The site on this lipocalin/cytosolic fatty-acid binding domain-containing protein from Parabacteroides posed a problem of mixed chemistry. A loop crowded with aromatic and aliphatic side chains lay beside strands rich in lysine, so a binder had to cover greasy surface while accommodating charges and backbone hydrogen-bonding groups nearby. Nothing was measured in a laboratory: every structure was computed, and each effect was judged from the predicted interface.

Target sequence, possibly one domain of the full protein: MNLKLTIFTYILLMNTSCIQRDIDKTTIKTIDIDKYMGKWFEIARIDHRFEHNLVGVTAQYTKLPNGKIQVINSGYWNDFSGDFKTAKGVAKITNASEPGKLKVSFFLWFYAEYNIMELDSKNYSYALIGSNTSEYLWILSRTPQLPEETIRLLLNKAEQRGYDISIVKRIKQKE

Starting minibinder, 78 residues: QDRSASVTYDPETGIVTVIGKDGDDVNVFEYTLKVAIGIAEALSKFAKENPGNKDLTEKTFSEKITQTAQAALIENSN

A model of the two together, with the target as the first chain:
Amino acid sequence: MNLKLTIFTYILLMNTSCIQRDIDKTTIKTIDIDKYMGKWFEIARIDHRFEHNLVGVTAQYTKLPNGKIQVINSGYWNDFSGDFKTAKGVAKITNASEPGKLKVSFFLWFYAEYNIMELDSKNYSYALIGSNTSEYLWILSRTPQLPEETIRLLLNKAEQRGYDISIVKRIKQKE
Amino acid sequence: QDRSASVTYDPETGIVTVIGKDGDDVNVFEYTLKVAIGIAEALSKFAKENPGNKDLTEKTFSEKITQTAQAALIENSN
Repeated sequence: MNLKLTIFTYILLMNTSCIQRDIDKTTIKTIDIDKYMGKWFEIARIDHRFEHNLVGVTAQYTKLPNGKIQVINSGYWNDFSGDFKTAKGVAKITNASEPGKLKVSFFLWFYAEYNIMELDSKNYSYALIGSNTSEYLWILSRTPQLPEETIRLLLNKAEQRGYDISIVKRIKQKE
Repeated sequence: QDRSASVTYDPETGIVTVIGKDGDDVNVFEYTLKVAIGIAEALSKFAKENPGNKDLTEKTFSEKITQTAQAALIENSN
């Protein structure tokens, strides 16, 4: 078997085993970005990298003088006694007419979508975040625990948008 | 394209700093060491799996590396 055929067959098999869905990525139409800043706890996610056991996952957002947003993602490997990991990157709003759609980067000039699809407009206490494809979804909360009824509501909205909520993973938080 | 990158490591803090310049757009990134290693491993894996297709490779790479770093949580392969 020649090398080209082997590589092509492997790539085809990997592509046919990875199903992406058409999803509704529409974002909130208005946001007070100052109220959105600060600390968020990750409550649940869709993560295509199944072998990662992450706890205490948080994001910290801070406005910068240049109009960008500093992003600090942190978490613990396996349990709260595990290695503490952190990454600092940057986010930006690229279209003022879509203030709920941001771009985020953690390396050089490479960006992914950051789509604020649902947001607690009264208290900014929870958010539903998407990226480029159905492979990525997050539920964020101001508190380490979010009421189950609120989680169920957000998951129903994600399902209506076309996400596969059967693969959503809950993230363990302190308290 | 006027792009450059630099990497430094501070052994007292254990922080890797990456500076990426794309024309006038300058971004500063910081990672704990194991996250930086995870990013480097993801880069190597992606390059091996996507030879020769620059447009597909760059788009897919941007999504994968950004999502990996957003998780902040890549297991080191020791």

At the outset, the binder's third strand ran along target Thr86 to Lys88, while its other strands and both helices gathered around the target's hydrophobic loop, Phe106 to Tyr111. Every swap was made in the binder, and each variant was compared with the template, meaning the best design up to that point.

The first variant was Tyr31Phe + Ile39Phe. Tyr31, on the third strand, had packed against target Ala87 and hydrogen-bonded to the backbone of Phe106; Ile39, in the first helix, had rested on target Phe107. Predicted affinity was essentially unchanged, and the template stayed. Phe39 still met Phe107, but Phe31 made no lasting contact. The binder shifted, losing its backbone pairing with target Lys88 while its Asp25 reached target Lys92 and Tyr111, so gains may have offset losses.

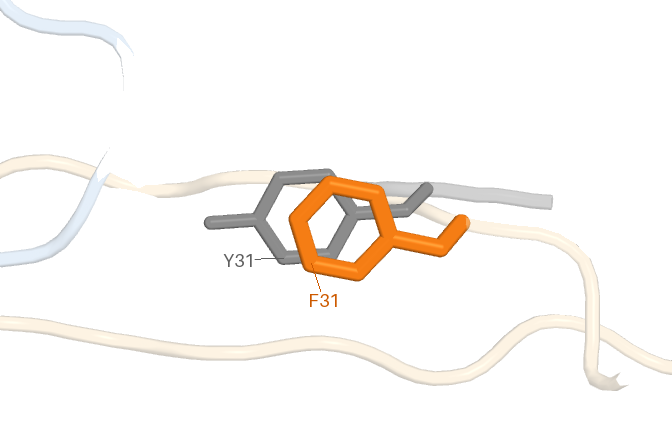
Tyr31Phe with the old binder laid onto the new pose, the old side chain gray and the new one orange; target residues, blue in these close-ups, are too distant to appear here. The close-ups each come from a single predicted structure, whose polar contacts are dashed; a bond that most other predictions lack is treated as absent in the text.

Thr32Leu replaced a third-strand residue that packed on target Thr86 and hydrogen-bonded to its backbone through both main chain and side chain. Computed binding went down sharply. The variant had no reliable pose, so its contacts could not be read, but leucine lacks a hydroxyl and is less suited to a strand, and either could have disturbed the pairing.

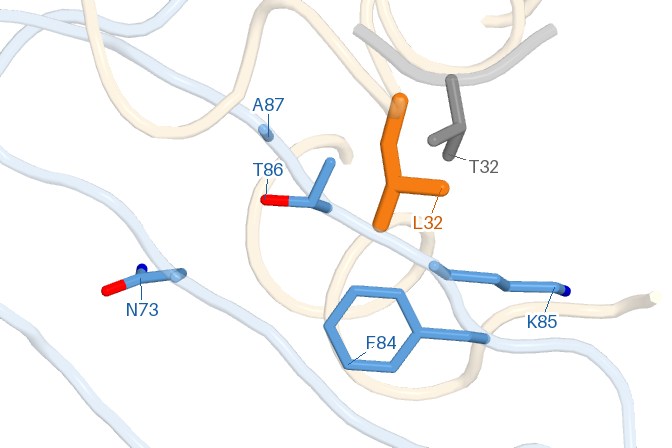
Thr32Leu laid onto the template's pose, near target Asn73 and Phe84 to Ala87.

Further back along that strand, Phe29His altered a ring lying against target Gly89 and Ser105 to Leu108. The swap was predicted to leave the complex about as stable as before, and was not kept. Histidine still packed on Ser105, Phe106 and Phe107 and added a hydrogen bond to the Leu108 backbone. A flat, more polar ring could apparently do a similar job.

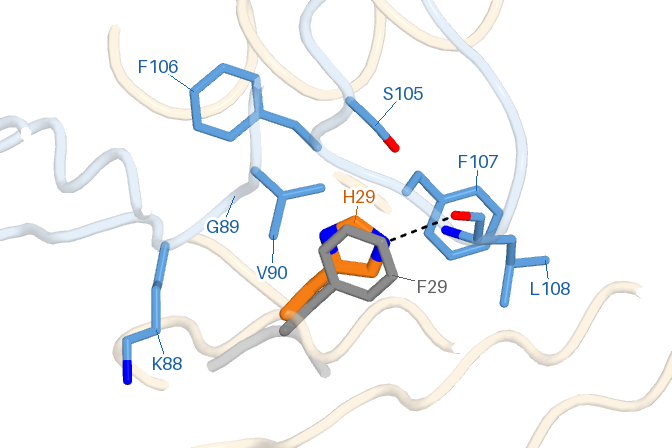
Phe29His among target Lys88 to Val90 and Ser105 to Leu108.

Lys34Arg exchanged one positive residue for another in the first helix, where the lysine had formed a salt bridge with target Asp83. Computed binding held roughly level, and lysine remained. The arginine only grazed Asp83, which suggested that a close salt bridge was dispensable, at least with the charge preserved.

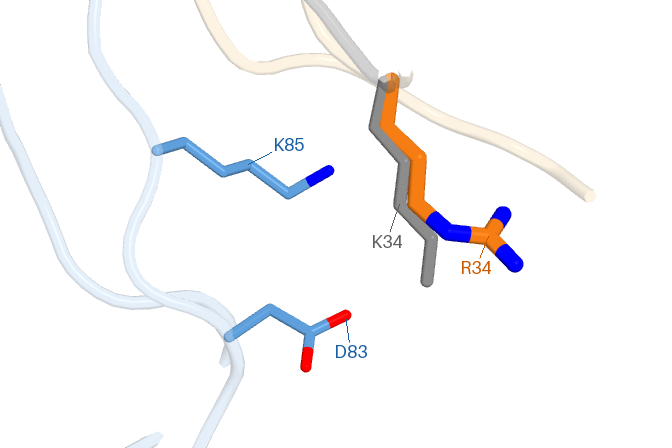
Lys34Arg beside target Asp83 and Lys85.

Val26Asn changed a third-strand residue that had hardly brushed target Lys68. A large decrease in predicted affinity followed, and the binder could not be placed with confidence. So faint a contact did not explain the loss. Asparagine tends to favor turns over strands, so the cause may have lain in the binder's own fold.

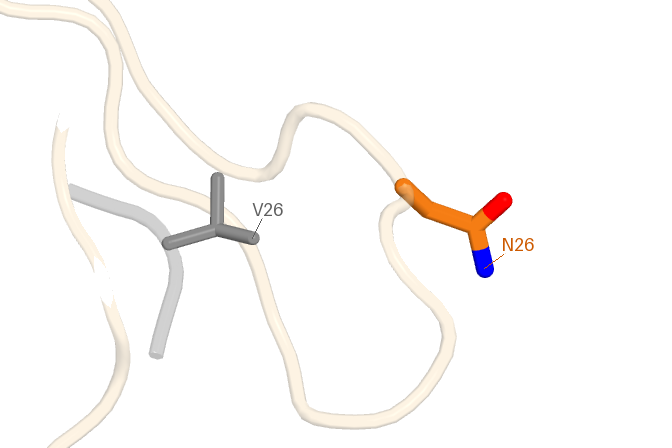
Val26Asn laid onto the template's pose, with no target residue near enough to draw.

Ile39Tyr put a large polar ring where the first helix had touched target Phe107. It made no appreciable difference to computed binding and was set aside. The tyrosine came only marginally into contact with target Ala87 and Phe106. Together with the earlier phenylalanine, this suggested that the position had room for a ring but gained little from one.

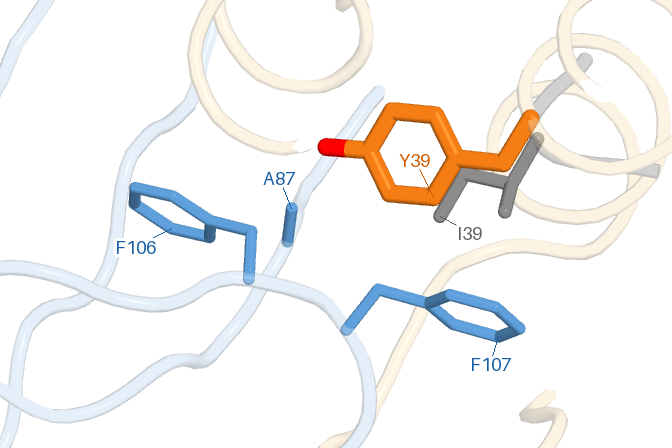
Ile39Tyr near target Ala87, Phe106 and Phe107.

Lys34Leu substituted a hydrocarbon side chain for the partner of target Asp83. This was predicted to destabilize the complex severely, leaving no trustworthy pose. Since arginine had been tolerated with little contact, the missing salt bridge alone was an unconvincing explanation. The position more plausibly needed positive charge, or simply a polar side chain.

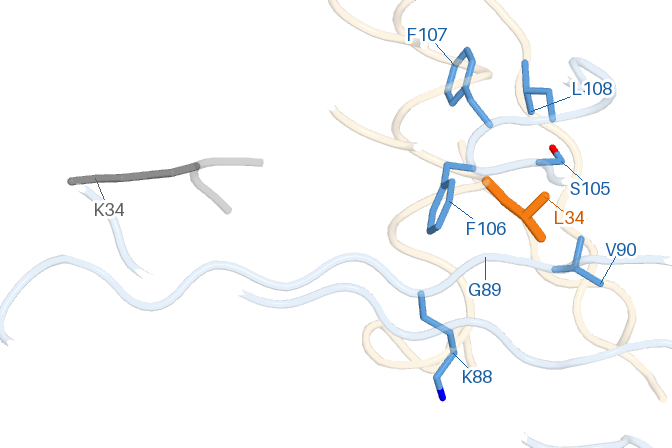
Lys34Leu laid onto the template's pose, with target Lys88 to Val90 and Ser105 to Leu108.

Thr32Val kept the branched shape of the threonine that bonded to target Thr86, with a methyl in place of its hydroxyl. Predicted affinity decreased steeply, and the placement was again uncertain. Valine is close to threonine in size and sits well in strands, so the missing hydroxyl became the likeliest explanation for both results at this position.

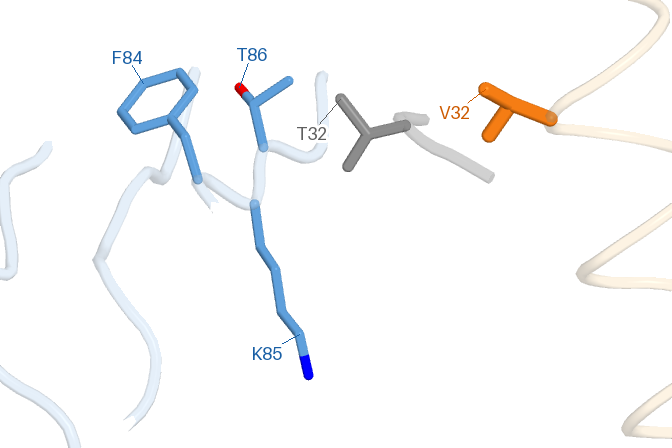
Thr32Val laid onto the template's pose, beside target Phe84, Lys85 and Thr86.

Phe29Val + Ile65Val shrank two hydrophobic residues. Phe29 had covered target Gly89 and Ser105 to Leu108, and Ile65, in the second helix, had packed on target Phe107. Computed binding went up, and this variant became the template. Val29 had no consistent partner, while Val65 met target Phe110. The binder moved, giving up the contacts between its Glu30 and target Lys88, as its Asp25 gained a salt bridge to target Lys92 and a hydrogen bond to Tyr111. The new seating may have been the benefit, but neither swap could be credited separately.

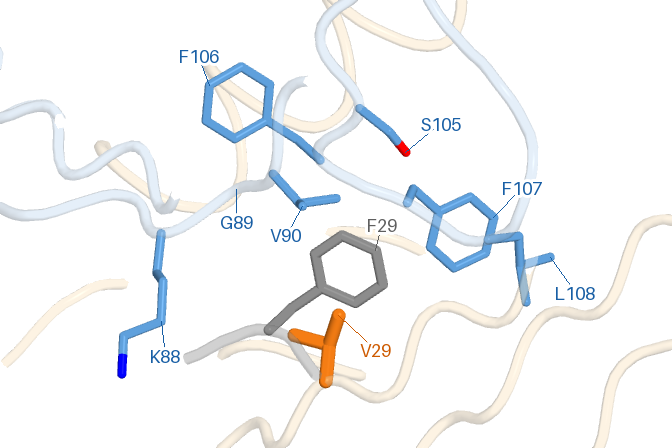
Phe29Val, one of the paired swaps, facing target Lys88 to Val90 and Ser105 to Leu108.

In the second helix of this template, Lys59Tyr replaced a residue whose backbone hydrogen-bonded to target Asn132 and whose charge lay near that of target Lys25. The swap was predicted to destabilize the complex and was dropped. Tyrosine packed on target Phe110, but the pose changed and the binder's far end lost contacts with target His52 and Lys85. Those losses probably outweighed any relief from charge repulsion.

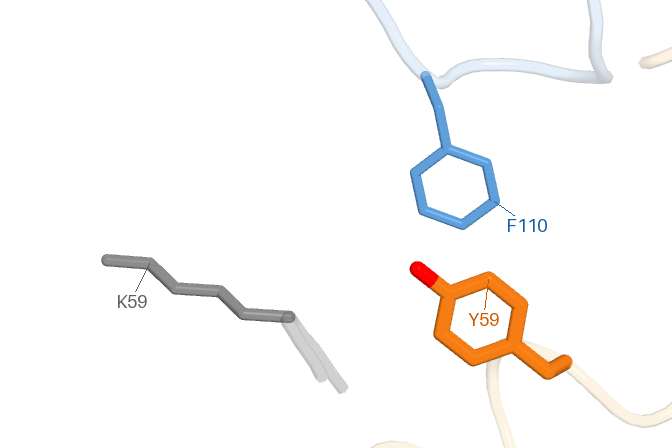
Lys59Tyr and target Phe110, with the old binder laid onto the new pose.

Gln67Arg lengthened a second-helix side chain that had lain against target Tyr136 and Trp138. Predicted affinity increased, and the arginine was carried forward. It packed on target Phe50 and Tyr136 and hydrogen-bonded to Ser131, while binder Gln70 also reached Phe50. Arginine's flat, charged end can lie against aromatic rings and donate hydrogen bonds, which likely suited this patch, although some hydrogen bonds elsewhere were lost.

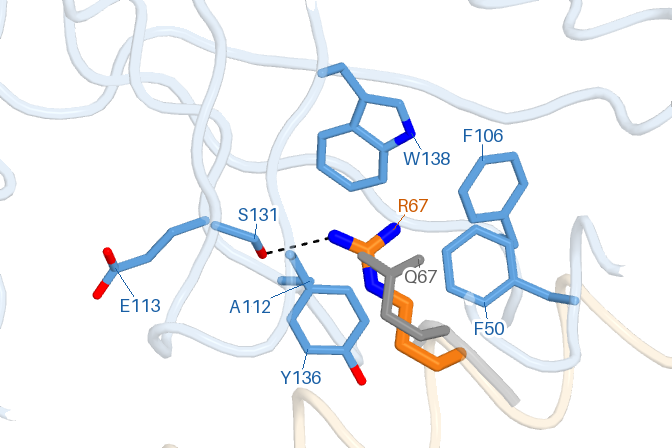
Gln67Arg among target residues including Phe50, Ser131, Tyr136 and Trp138.

Val26Ala trimmed a residue that, in the current pose, hydrogen-bonded through its backbone to target Lys68. Computed binding scarcely moved, so valine stayed. Alanine made the same bond, as expected for a main-chain interaction. Valine's bulk therefore seemed unnecessary here, and the earlier result may have reflected something particular to asparagine or to the earlier template.

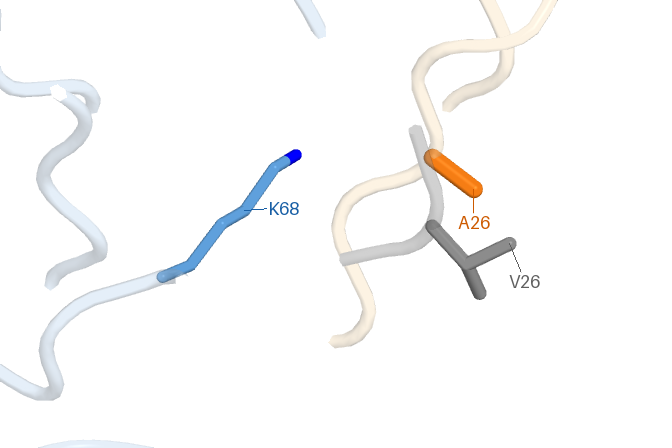
Val26Ala next to target Lys68.

Its neighbor was changed by Asp25Tyr. The aspartate had formed salt bridges with target Lys68 and Lys92 and a hydrogen bond with Tyr111. The predicted complex was strongly destabilized. Tyrosine packed against the same residues without making those polar bonds, and binder Asn27 lost its own hydrogen bonds to Lys68 and Tyr111. Covering the lysines appeared to be a poor substitute for balancing their charge.

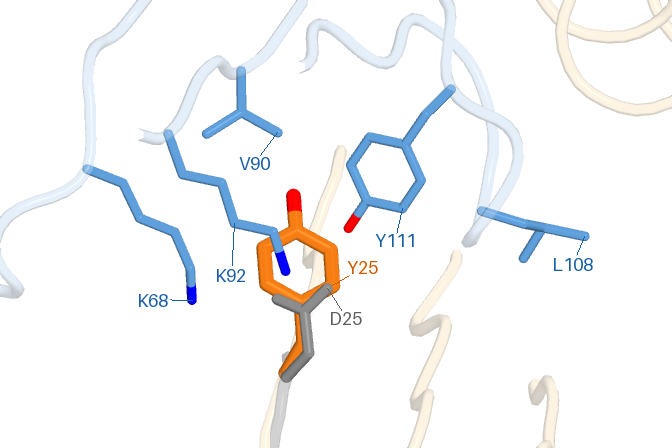
Asp25Tyr with target Lys68, Val90, Lys92, Leu108 and Tyr111.

Leu73Ile moved the branch point of a side chain late in the second helix, where leucine had packed on target Ala87 and Phe106. Computed binding rose, making this the new template. Isoleucine touched the same residues, and binder Ser77 stopped packing on target Thr86. A closer fit of shape was possible, but the contacts did not account for the gain.

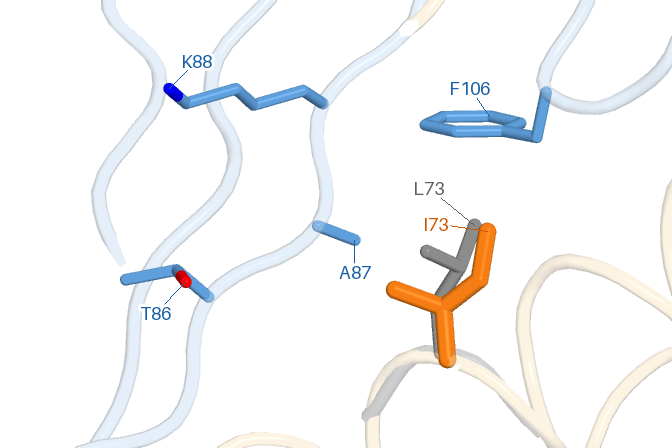
Leu73Ile beside target Thr86, Ala87, Lys88 and Phe106.

Gly20Glu added a charged side chain on the second strand, where glycine had only skimmed target Leu108 and Trp109. Predicted affinity decreased, and the template kept its glycine. The glutamate packed on Leu108 and hydrogen-bonded to its backbone, but binder Ala5 and Val18 lost their hold on that leucine, and Asp25 lost its bond to target Tyr111. The added bulk probably displaced more useful contacts than it made.

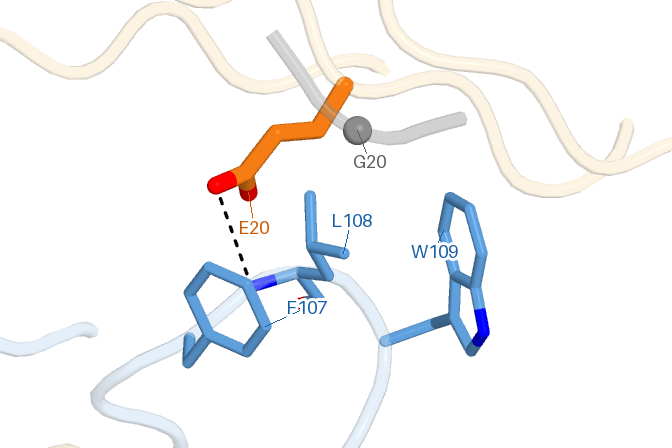
Gly20Glu against target Phe107, Leu108 and Trp109.

Val29Phe returned the original residue to a position where valine was making only glancing contact with target Lys88 and Phe106. It was predicted to stabilize the complex and joined the template. The ring spread across target Val90 and Ser105 to Leu108, and binder Tyr31 gained packing on Phe107, probably filling space that valine had left open. In hindsight, the earlier paired gain may have owed more to Ile65Val than to Phe29Val, though the template had changed in between.

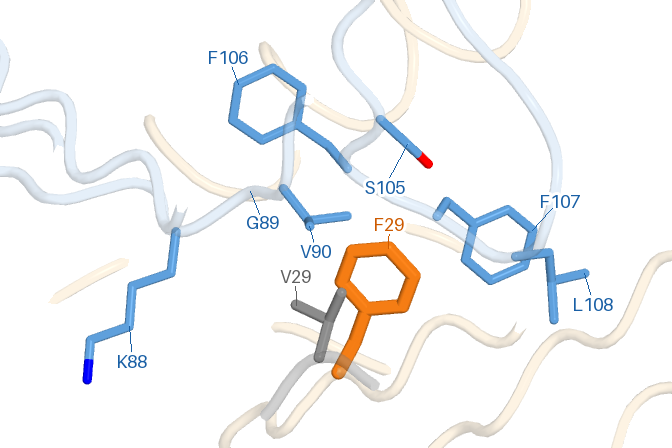
Val29Phe among target Lys88 to Val90 and Ser105 to Leu108.

Asp25Pro placed a rigid, uncharged residue at the position linking target Lys68, Lys92 and Tyr111. Computed binding fell a long way, and the swap was discarded. Proline made no persistent contact, the binder shifted, and its Val26 and Asn27 lost interactions with target Lys68, Val90 and Leu108. As with tyrosine, losing the carboxylate was the likely cause, perhaps compounded by proline's constraint on the strand.

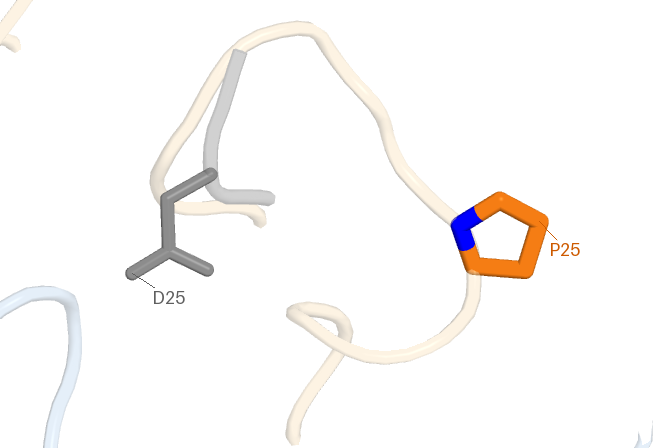
Asp25Pro with the old binder laid onto the new pose and no target residue close enough to show.

The best design overall was the template produced by Val29Phe, which differed from the start by Ile65Val + Gln67Arg + Leu73Ile. Its predicted affinity was much higher than that of the starting design, and its interface was modelled with confidence.

Final sequence: QDRSASVTYDPETGIVTVIGKDGDDVNVFEYTLKVAIGIAEALSKFAKENPGNKDLTEKTFSEKVTRTAQAAIIENSN

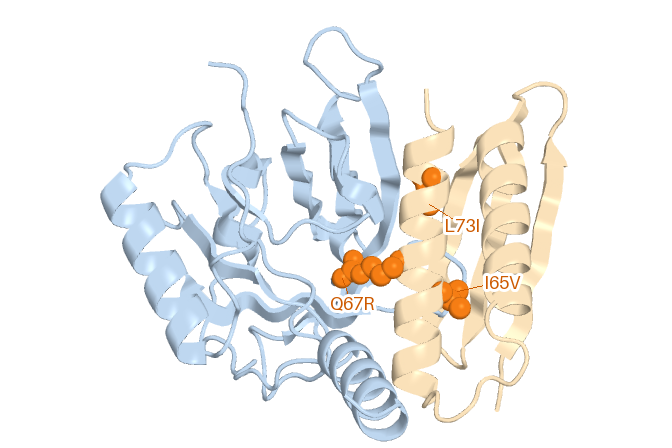
The final complex, with the target pale blue, the binder pale orange and the side chains that differ from the start as orange spheres.

For this target, the predictions favored a polar anchor beside broad hydrophobic coverage. The anchor was a carboxylate at binder position 25, facing target Lys68, Lys92 and Tyr111 and supported by binder Asn27. Coverage of the target loop came from a ring at position 29, with binder Tyr31, Ile39 and Leu43 on Phe107, Ala5 and Val18 on Leu108, and Phe61 and Val65 on Phe110. Along the second helix, the preferred residues were arginine at 67, against target Ser131 and Tyr136, and isoleucine at 73, against target Ala87 and Phe106.

The computed results argued against tyrosine or proline at binder position 25, glutamate in place of Gly20, asparagine at 26 and tyrosine at 59, and showed no advantage for a ring at 39. They also favored keeping the hydroxyl at 32 and a positive side chain at 34, although both were tested only in the starting design and neither was among the final contacts. Above all, the predictions favored side chains that fitted without disturbing their neighbors, since a new contact often came at the cost of established ones.